User: The target is 2-dehydro-3-deoxy-phosphogluconate aldolase from Gammaproteobacteria: MKNWKTSAEAILTTGPVVPVIVVNKLEHAVPMAKALVAGGVRVLEVTLRTACAMDAIRAIAKEVPEAIVGAGTVLNPQQLAEVTEAGAQFAISPGLTEPLLKAATEGTIPLIPGISTVSELMLGMDYGLKAFKFFPAEANGGTQKRCRRLPGRSLRYVSARPAASLRQTIVTIWR

The starting nanobody, numbered sequentially like the target: EVQLVESGGGLVQAGGSLRLSCVASGITLEDHFNAWYRQPPGNERDWVATIYDDFTFYADSVKGRFTVSRDNAKNTLYLQMNSLEPEDTATYYCWDINDFIWGQGTLVTVSS

Predicted complex (target, then binder):
Amino acid sequence: MKNWKTSAEAILTTGPVVPVIVVNKLEHAVPMAKALVAGGVRVLEVTLRTACAMDAIRAIAKEVPEAIVGAGTVLNPQQLAEVTEAGAQFAISPGLTEPLLKAATEGTIPLIPGISTVSELMLGMDYGLKAFKFFPAEANGGTQKRCRRLPGRSLRYVSARPAASLRQTIVTIWR
Amino acid sequence: EVQLVESGGGLVQAGGSLRLSCVASGITLEDHFNAWYRQPPGNERDWVATIYDDFTFYADSVKGRFTVSRDNAKNTLYLQMNSLEPEDTATYYCWDINDFIWGQGTLVTVSS
Repeated sequence: MKNWKTSAEAILTTGPVVPVIVVNKLEHAVPMAKALVAGGVRVLEVTLRTACAMDAIRAIAKEVPEAIVGAGTVLNPQQLAEVTEAGAQFAISPGLTEPLLKAATEGTIPLIPGISTVSELMLGMDYGLKAFKFFPAEANGGTQKRCRRLPGRSLRYVSARPAASLRQTIVTIWR
Repeated sequence: EVQLVESGGGLVQAGGSLRLSCVASGITLEDHFNAWYRQPPGNERDWVATIYDDFTFYADSVKGRFTVSRDNAKNTLYLQMNSLEPEDTATYYCWDINDFIWGQGTLVTVSS
């Protein structure tokens, strides 16, 4: 994307893991981000599932500039605009819709949408997206997730999720 | 109800070893970021080590000497400290970053 300040690939390859952070109290945001950065984990996905999430993104972006803070659970164009204004450097969505994809192409930060089918991949690629968070076909929850190799170049990263054991997520970068 | 309890601190001569334990109750450490911090006498808390799944991260001052590990079945975080130096004298704290829970600390004194 020519409007994006940083490529999705550059963000995803910064380190070995992108933690999903749930911030329940605003005052925890900066200490948590500083602790993770001190440990070498610079790319931080703050989920929008809590009431203070937007303010947490804003605080981390301002006070922990060495962190690459982004937003998780971005569902629509309005949220994408809001997290961009708050200082998020990337957005992750659990899925994709054409309105969200269109907003991402017009915005300034990369969107990394979740996909589980080739049709979703093709839709994202039609909008010019090249990096995706792949979830294996839903066989069951828990630790028995299977990763399906997609066409193109695949990168593997680990995403921690609150409700499940460790998951390996395959990000496909299509050239 | 929810707590982290450190143990294994004590007095040790320089060059010696200690193993600290941090037992969690009321929360589950698996799939969390857990860390060890230390507070030298009269100083701020300093980061020591972090563990998440199979990934471990260390402060430069302890690399090669300290090893962080976790036993998910026992819900326990460990810090193996080898080649101890007087500068390692501090109160050591464990921290569950995800739930923002600190332990009470365990004192380590390294004599010359």

Reply: Every structure and outcome here is predicted by computation rather than measured.

User: What happens with nanobody substitutions Phe33 to Glu, Asp53 to Leu and Phe57 to Arg?

Reply: Phe33 rests against target Pro19 and Leu36, Asp53 grazes Leu166, and Phe57 covers Gly39 and Val41. The mutant ranks far worse, with no reliable placement. Putting charges against largely nonpolar surfaces is a likely cause.

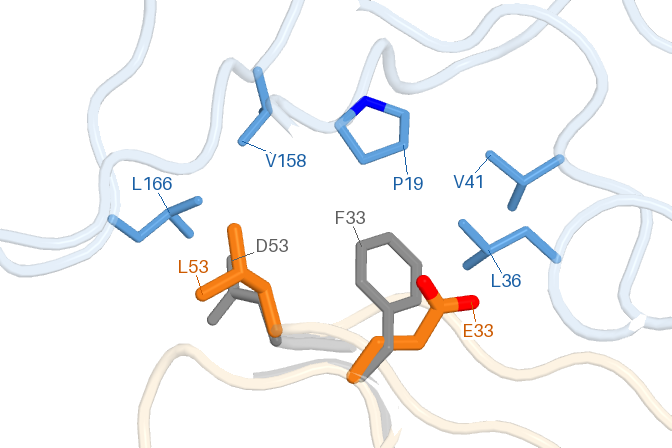
Phe33 to Glu and Asp53 to Leu, overlaid on the incumbent's pose near target Pro19, Leu36 and Leu166, with old side chains gray, new ones orange and target residues blue. These views use one predicted model apiece and draw its polar contacts as dashes; some don't hold up in repeat predictions, and the text doesn't count them.

User: What about Phe55 to Gln with Phe100 to Tyr?

Reply: Phe55 in CDR2 meets target Pro16, while Phe100 in CDR3 lies against helical His28, Pro31 and Met32. The pair is predicted to be damaging and leaves the binding position uncertain. Added polarity may suit these contacts poorly.

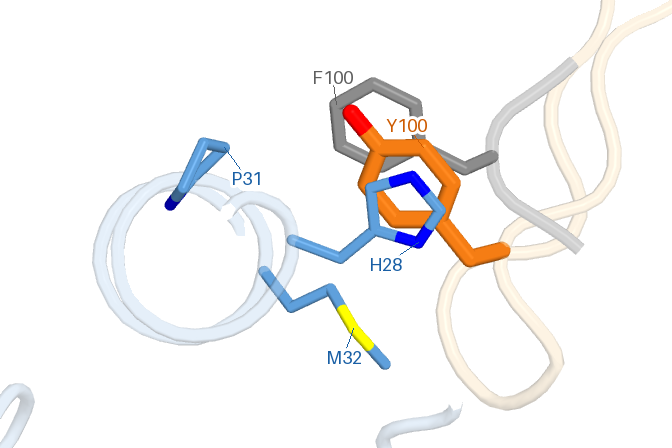
Phe100 to Tyr beside target His28, Pro31 and Met32.

User: And Phe55 to Tyr with Phe100 to Leu?

Reply: Replacing the same rings this way also ranks worse. No dependable pose emerges, but leucine may cover the target helix less well than a flat ring.

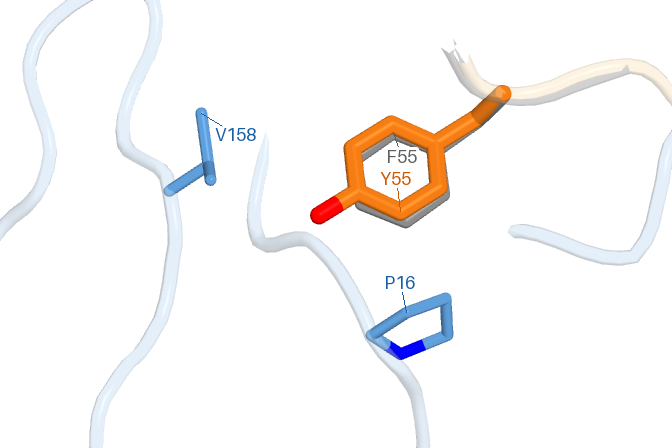
Phe55 to Tyr, overlaid on the incumbent's pose near target Pro16 and Val158.

User: Suppose Phe55 to Trp accompanies Phe100 to Leu.

Reply: This ranks far worse than the incumbent, again without a settled pose. Only position 55 differs from the previous mutant, suggesting that bulky tryptophan fits near target Pro16 less well than tyrosine.

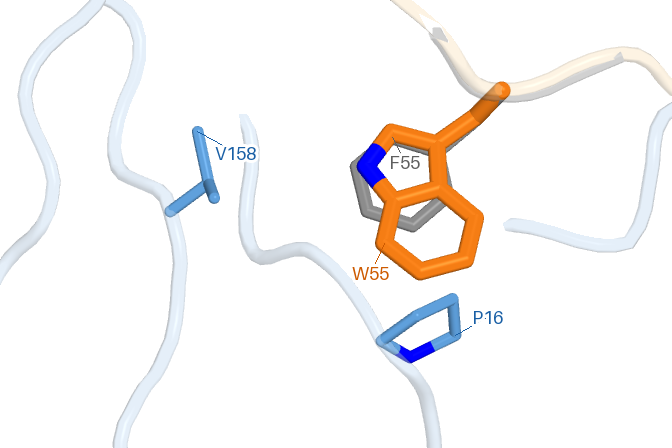
Phe55 to Trp, overlaid on the incumbent's pose near target Pro16 and Val158.

User: How do Phe57 to His, Trp95 to Lys and Phe100 to Gln fare?

Reply: Phe57 covers target Gly39 and Val41, Trp95 meets Pro31 and Ala35, and Phe100 sits alongside on that helix. The combination is predicted to be severely damaging. It cannot be placed reliably, perhaps because CDR3 gives up so much hydrophobic surface.

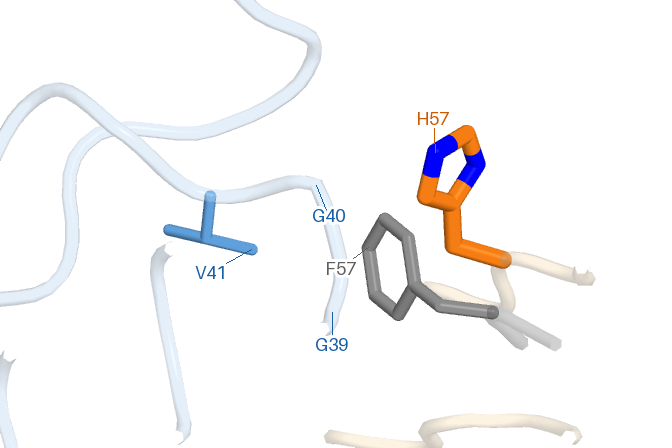
Phe57 to His near target Gly39, Gly40 and Val41.

User: What about Asp31 to Asn and Trp95 to Phe?

Reply: Asp31 in CDR1 contacts target Ser165, and Trp95 leans on Pro31 and Ala35. This mutant ranks far better and becomes the incumbent. Asn31 has no persistent partner and Phe95 only brushes Ala35, so the contacts do not explain the gain. A smaller ring or the lost charge might ease the fit.

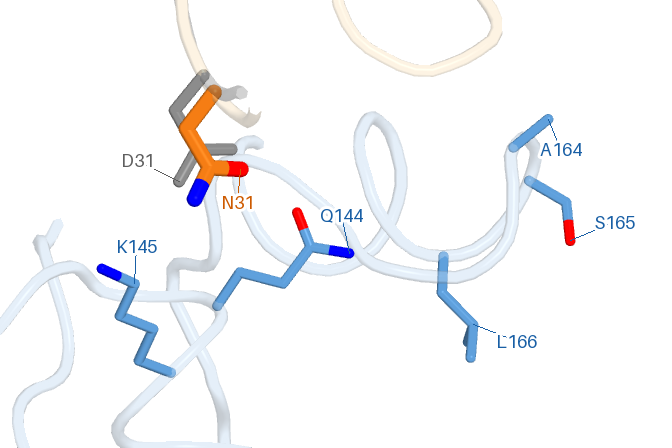
Asp31 to Asn near target Ala164, Ser165 and Leu166.

User: From there, Phe57 to His and Asn98 to Ser?

Reply: Phe57 now contacts target Pro16, Gly39 and Val41, while Asn98 skims Val22 and Met32. The pair is predicted to be advantageous and is carried forward. The nanobody shifts: His57 and Thr50 meet target Gly39, Ser98 grazes Met32, and Phe55 leaves Val17. Smaller side chains may let CDR2 settle against the helix end.

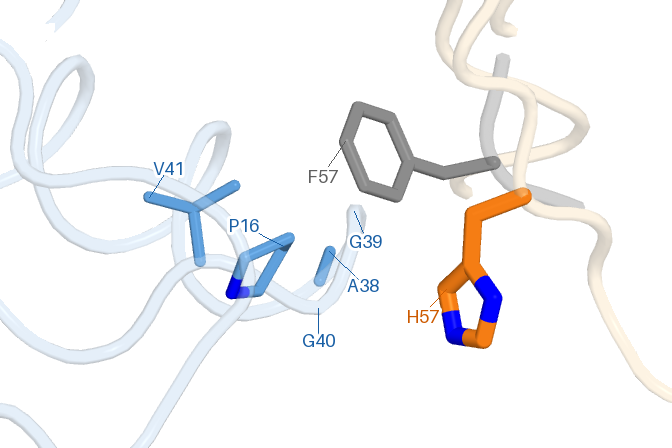
Phe57 to His near target Pro16, Gly39 and Val41.

User: What do Phe33 to Arg, Ser98 to Ala and Phe100 to Tyr do?

Reply: Phe33 nestles among target Val17, Pro19, Leu36, Val41 and Ala160. Ser98 brushes Met32, and Phe100 holds its helical patch. The mutant is expected to be a much weaker binder, with no trustworthy pose. Arginine's charge in that hydrophobic cluster is a plausible cause.

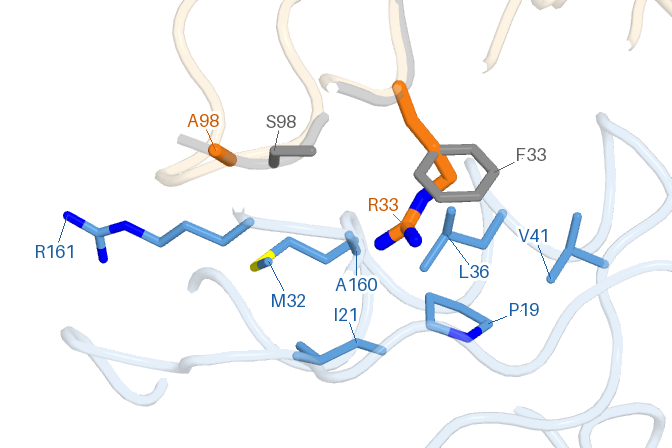
Phe33 to Arg and Ser98 to Ala, overlaid on the incumbent's pose near target Pro19, Met32 and Leu36.

User: And His32 to Val with Phe55 to Leu?

Reply: His32 lightly touches target Pro162, and Phe55 rests on Pro16. The result ranks worse. Val32 meets target Arg161 and Leu55 keeps Pro16, so the contacts offer no clear reason.

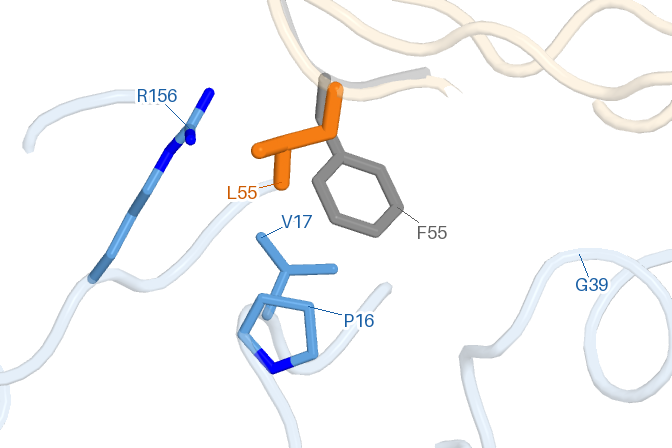
Phe55 to Leu near target Pro16 and Val17.

User: How about Asn31 to Ser and Phe55 to Asn?

Reply: Asn31 skims target Ala160 and Ser165, with Phe55 on Pro16. The pair is predicted to be tolerated, ranking about level, and the incumbent stays. Ser31 grazes target Val158 and Ser165, while Asn55 has no lasting contact. In the shifted pose, Tyr52 reaches target Val41 and His57 hydrogen-bonds to the Gly39 backbone, which may compensate.

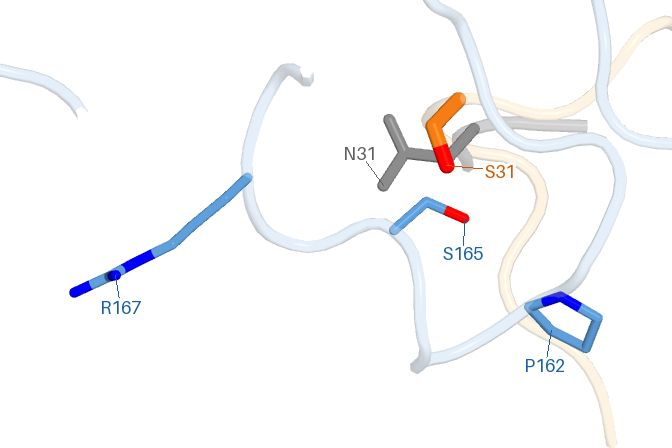
Asn31 to Ser near target Pro162, Ser165 and Arg167.

User: What of Phe33 to Tyr, Tyr52 to Ile and His57 to Ser?

Reply: Phe33 occupies the cluster around target Pro19 and Leu36, Tyr52 contacts Val158, and His57 meets Gly39. This mutant is expected to be a stronger binder and becomes the incumbent.

After a shift, Tyr33 lies against target Pro19, Val20 and Leu36 and hydrogen-bonds to the Val20 backbone. Ser57 bonds to the target's Gly39 backbone, Ile52 meets Val17, and Ile97 gains Met32, though Thr50 loosens from Gly39. The new hydroxyls plausibly anchor the hydrophobic interface to exposed backbone, but no substitution can be credited alone.

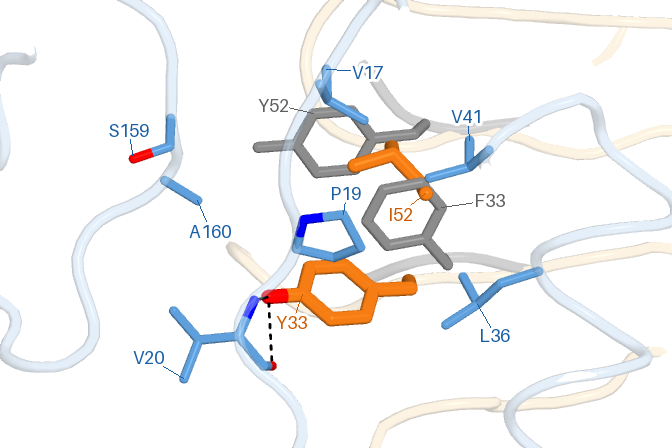
Phe33 to Tyr and Tyr52 to Ile near target Val17, Pro19, Val20 and Leu36.

User: What follows from Ser57 to Gln and Ser98 to Leu?

Reply: Ser57 bonds to target Gly39, and Ser98 skims Val22 and Met32. The change is predicted to be damaging. Gln57 and Thr50 rest on target Gly39 without that bond, and Leu98 reaches Pro19 and Leu36. Tyr33 gives up target Val20, bond included, for Val17, which Ile52 loses. Leucine may be crowding tyrosine out of its site.

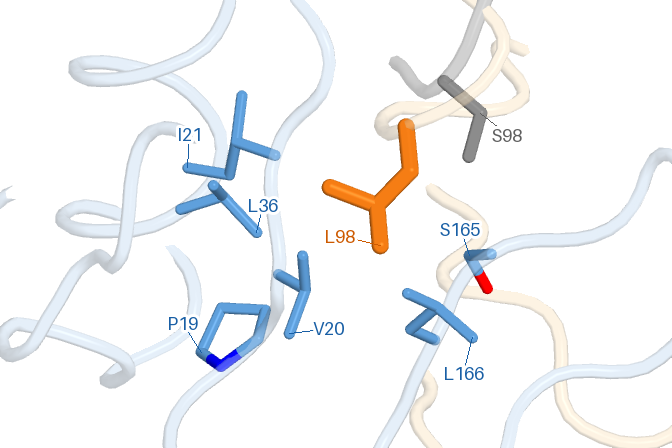
Ser98 to Leu near target Pro19, Val20 and Leu36.

User: And Asp53 to Glu, Phe55 to Pro and Ser57 to Thr?

Reply: Asp53 has no regular partner, Phe55 spans target Pro16 and Val41, and Ser57 bonds to Gly39. The mutant ranks far worse. Glu53 stays free, Thr57 keeps the bond, and Pro55 retains only target Pro16 as Ile52 picks up Val41. Tyr33 loses its packing and bond with target Val20, possibly because proline reshapes CDR2 and tilts the nanobody.

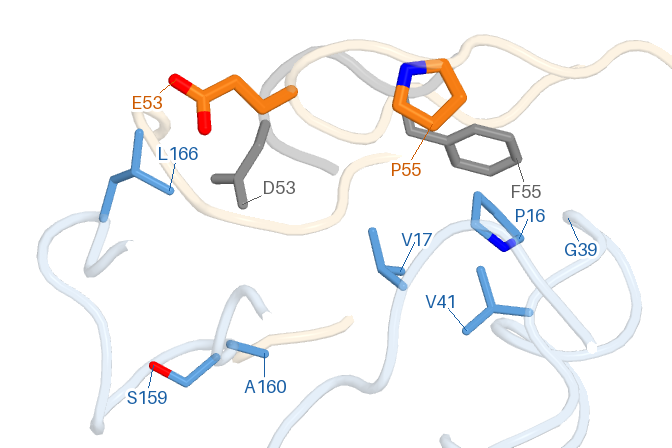
Phe55 to Pro and Asp53 to Glu near target Pro16, Val17 and Val41.

User: What about Phe95 to Trp with Ile97 to Val?

Reply: Phe95 sits on target Ala35, and Ile97 fits among Met32, Ala35 and Leu36. A much weaker binder is expected. The pose moves, with Trp95 adding target Pro31 and Val97 losing Leu36. The larger ring may hold CDR3 off the helix while valine underfills its space, consistent with the earlier gain when Trp95 is replaced.

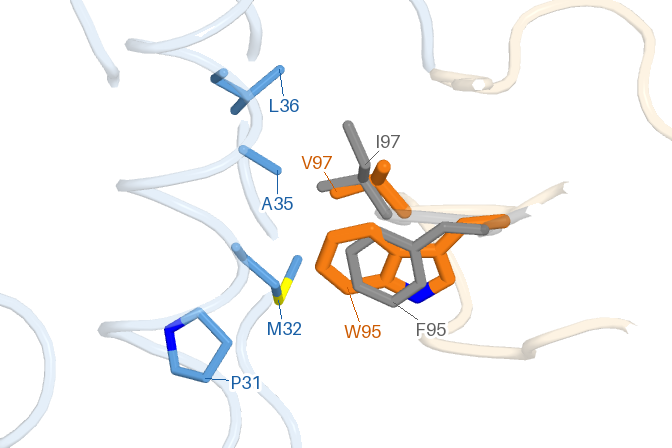
Ile97 to Val and Phe95 to Trp beside target Pro31, Met32, Ala35 and Leu36.

User: How do Thr50 to His, Phe95 to Ile and Ile97 to Trp compare?

Reply: Thr50 grazes target Gly39, while Phe95 and Ile97 cover the helix around Ala35. These substitutions are predicted to be very damaging, leaving no credible placement. Tryptophan may be too large for the space Ile97 fills.

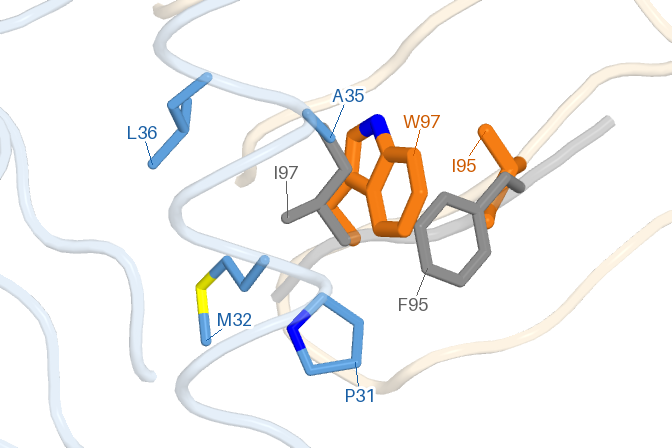
Ile97 to Trp and Phe95 to Ile beside target Met32, Ala35 and Leu36.

User: And Asp53 to Asn, Phe55 to Val and Phe100 to Tyr?

Reply: Asp53 is unengaged, Phe55 spans target Pro16 and Val41, and Phe100 covers His28, Pro31 and Met32. The mutant ranks far worse. Tyr100 keeps those partners, Asn53 brushes target Val158, and Val55 holds only Pro16. As the pose shifts, Ile52 trades target Val17 for Val41, Thr50 meets Gly39, and Tyr33 packs less against Val20. The added hydroxyl or the smaller residue at 55 might disturb the seating.

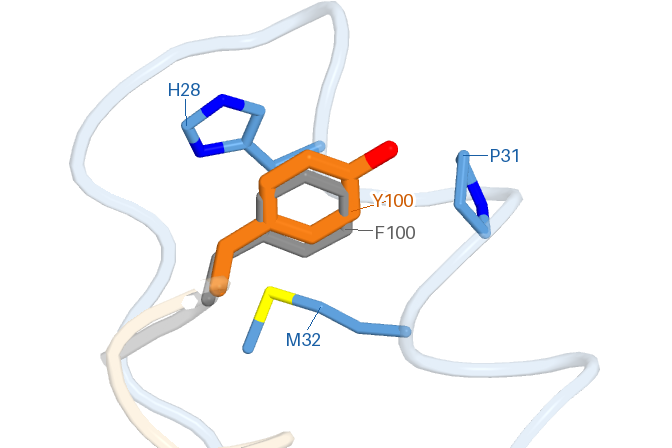
Phe100 to Tyr against target His28, Pro31 and Met32.

User: What do Ser57 to Gly and Phe95 to Met do?

Reply: Ser57 bonds to target Gly39, and Phe95 rests on Ala35. This is expected to be a weaker binder. Met95 retains Ala35 in a shifted pose, but Gly57 makes no stable contact. Losing the hydrogen bond and a rigid ring could both contribute.

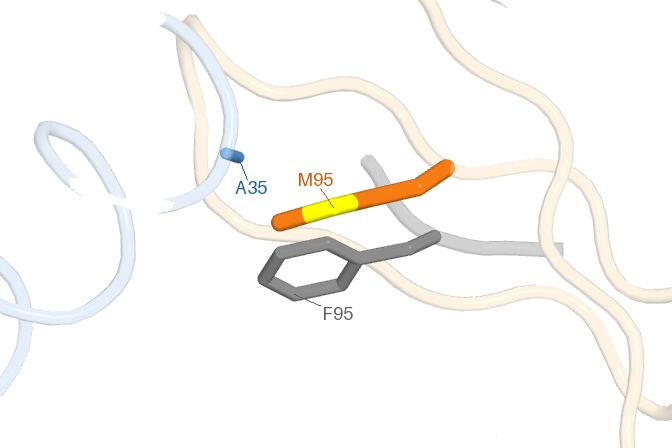
Phe95 to Met beside target Ala35.

User: How about Thr50 to Leu and Ile52 to Tyr?

Reply: Thr50 skims target Gly39, and Ile52 lies on Val17. The pair ranks worse. Leu50 presses on Gly39 and Tyr52 keeps Val17, but Tyr33 loses its packing and bond with target Val20. Extra bulk in CDR2 probably displaces the nanobody.

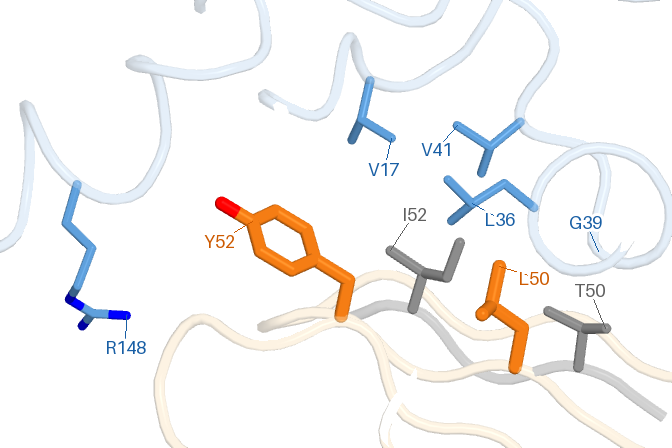
Ile52 to Tyr and Thr50 to Leu near target Val17, Gly39 and Val41.

User: Which design ranks best overall?

Reply: The incumbent carries Asp31 to Asn, Phe33 to Tyr, Tyr52 to Ile, Phe57 to Ser, Trp95 to Phe and Asn98 to Ser. It ranks far better than the start, with a confidently predicted interface.

Its sequence: EVQLVESGGGLVQAGGSLRLSCVASGITLENHYNAWYRQPPGNERDWVATIIDDFTSYADSVKGRFTVSRDNAKNTLYLQMNSLEPEDTATYYCFDISDFIWGQGTLVTVSS

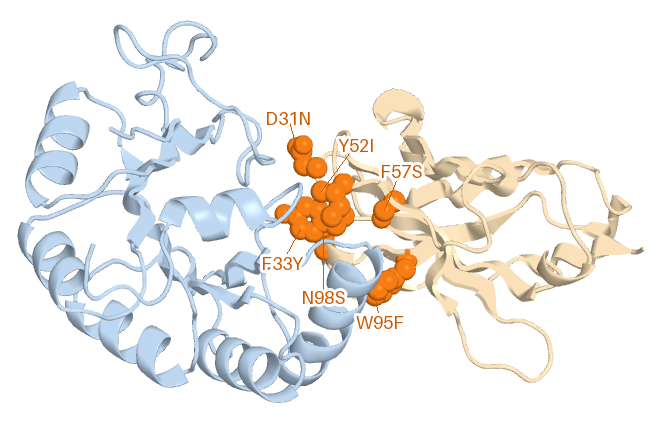
The whole final complex, with the target pale blue, the nanobody pale orange and side chains that differ from the start as orange spheres.

User: What does this target want from a binder?

Reply: The predictions favor hydrophobic coverage of its helix: nanobody Phe100 on target His28, Pro31 and Met32, Phe95 on Ala35, Ile97 on Met32, Ala35 and Leu36, and framework Trp47 on Ala38 and Gly39. On the target's loops, nanobody Ile52 covers Val17 and Phe55 spans Pro16 and Val41, although asparagine at 55 is tolerated in one setting. They also favor hydroxyl-bearing residues that reach target backbone, aromatic Tyr33 at Val20 and small Ser57 at Gly39.

Because the substitutions come in groups, individual preferences remain inferences. The predictions argue against charges at nanobody positions 33, 57 and 95, replacing Phe100, and extra bulk at 50, 52, 95, 97 or 98, including changes that pull Tyr33 away from target Val20.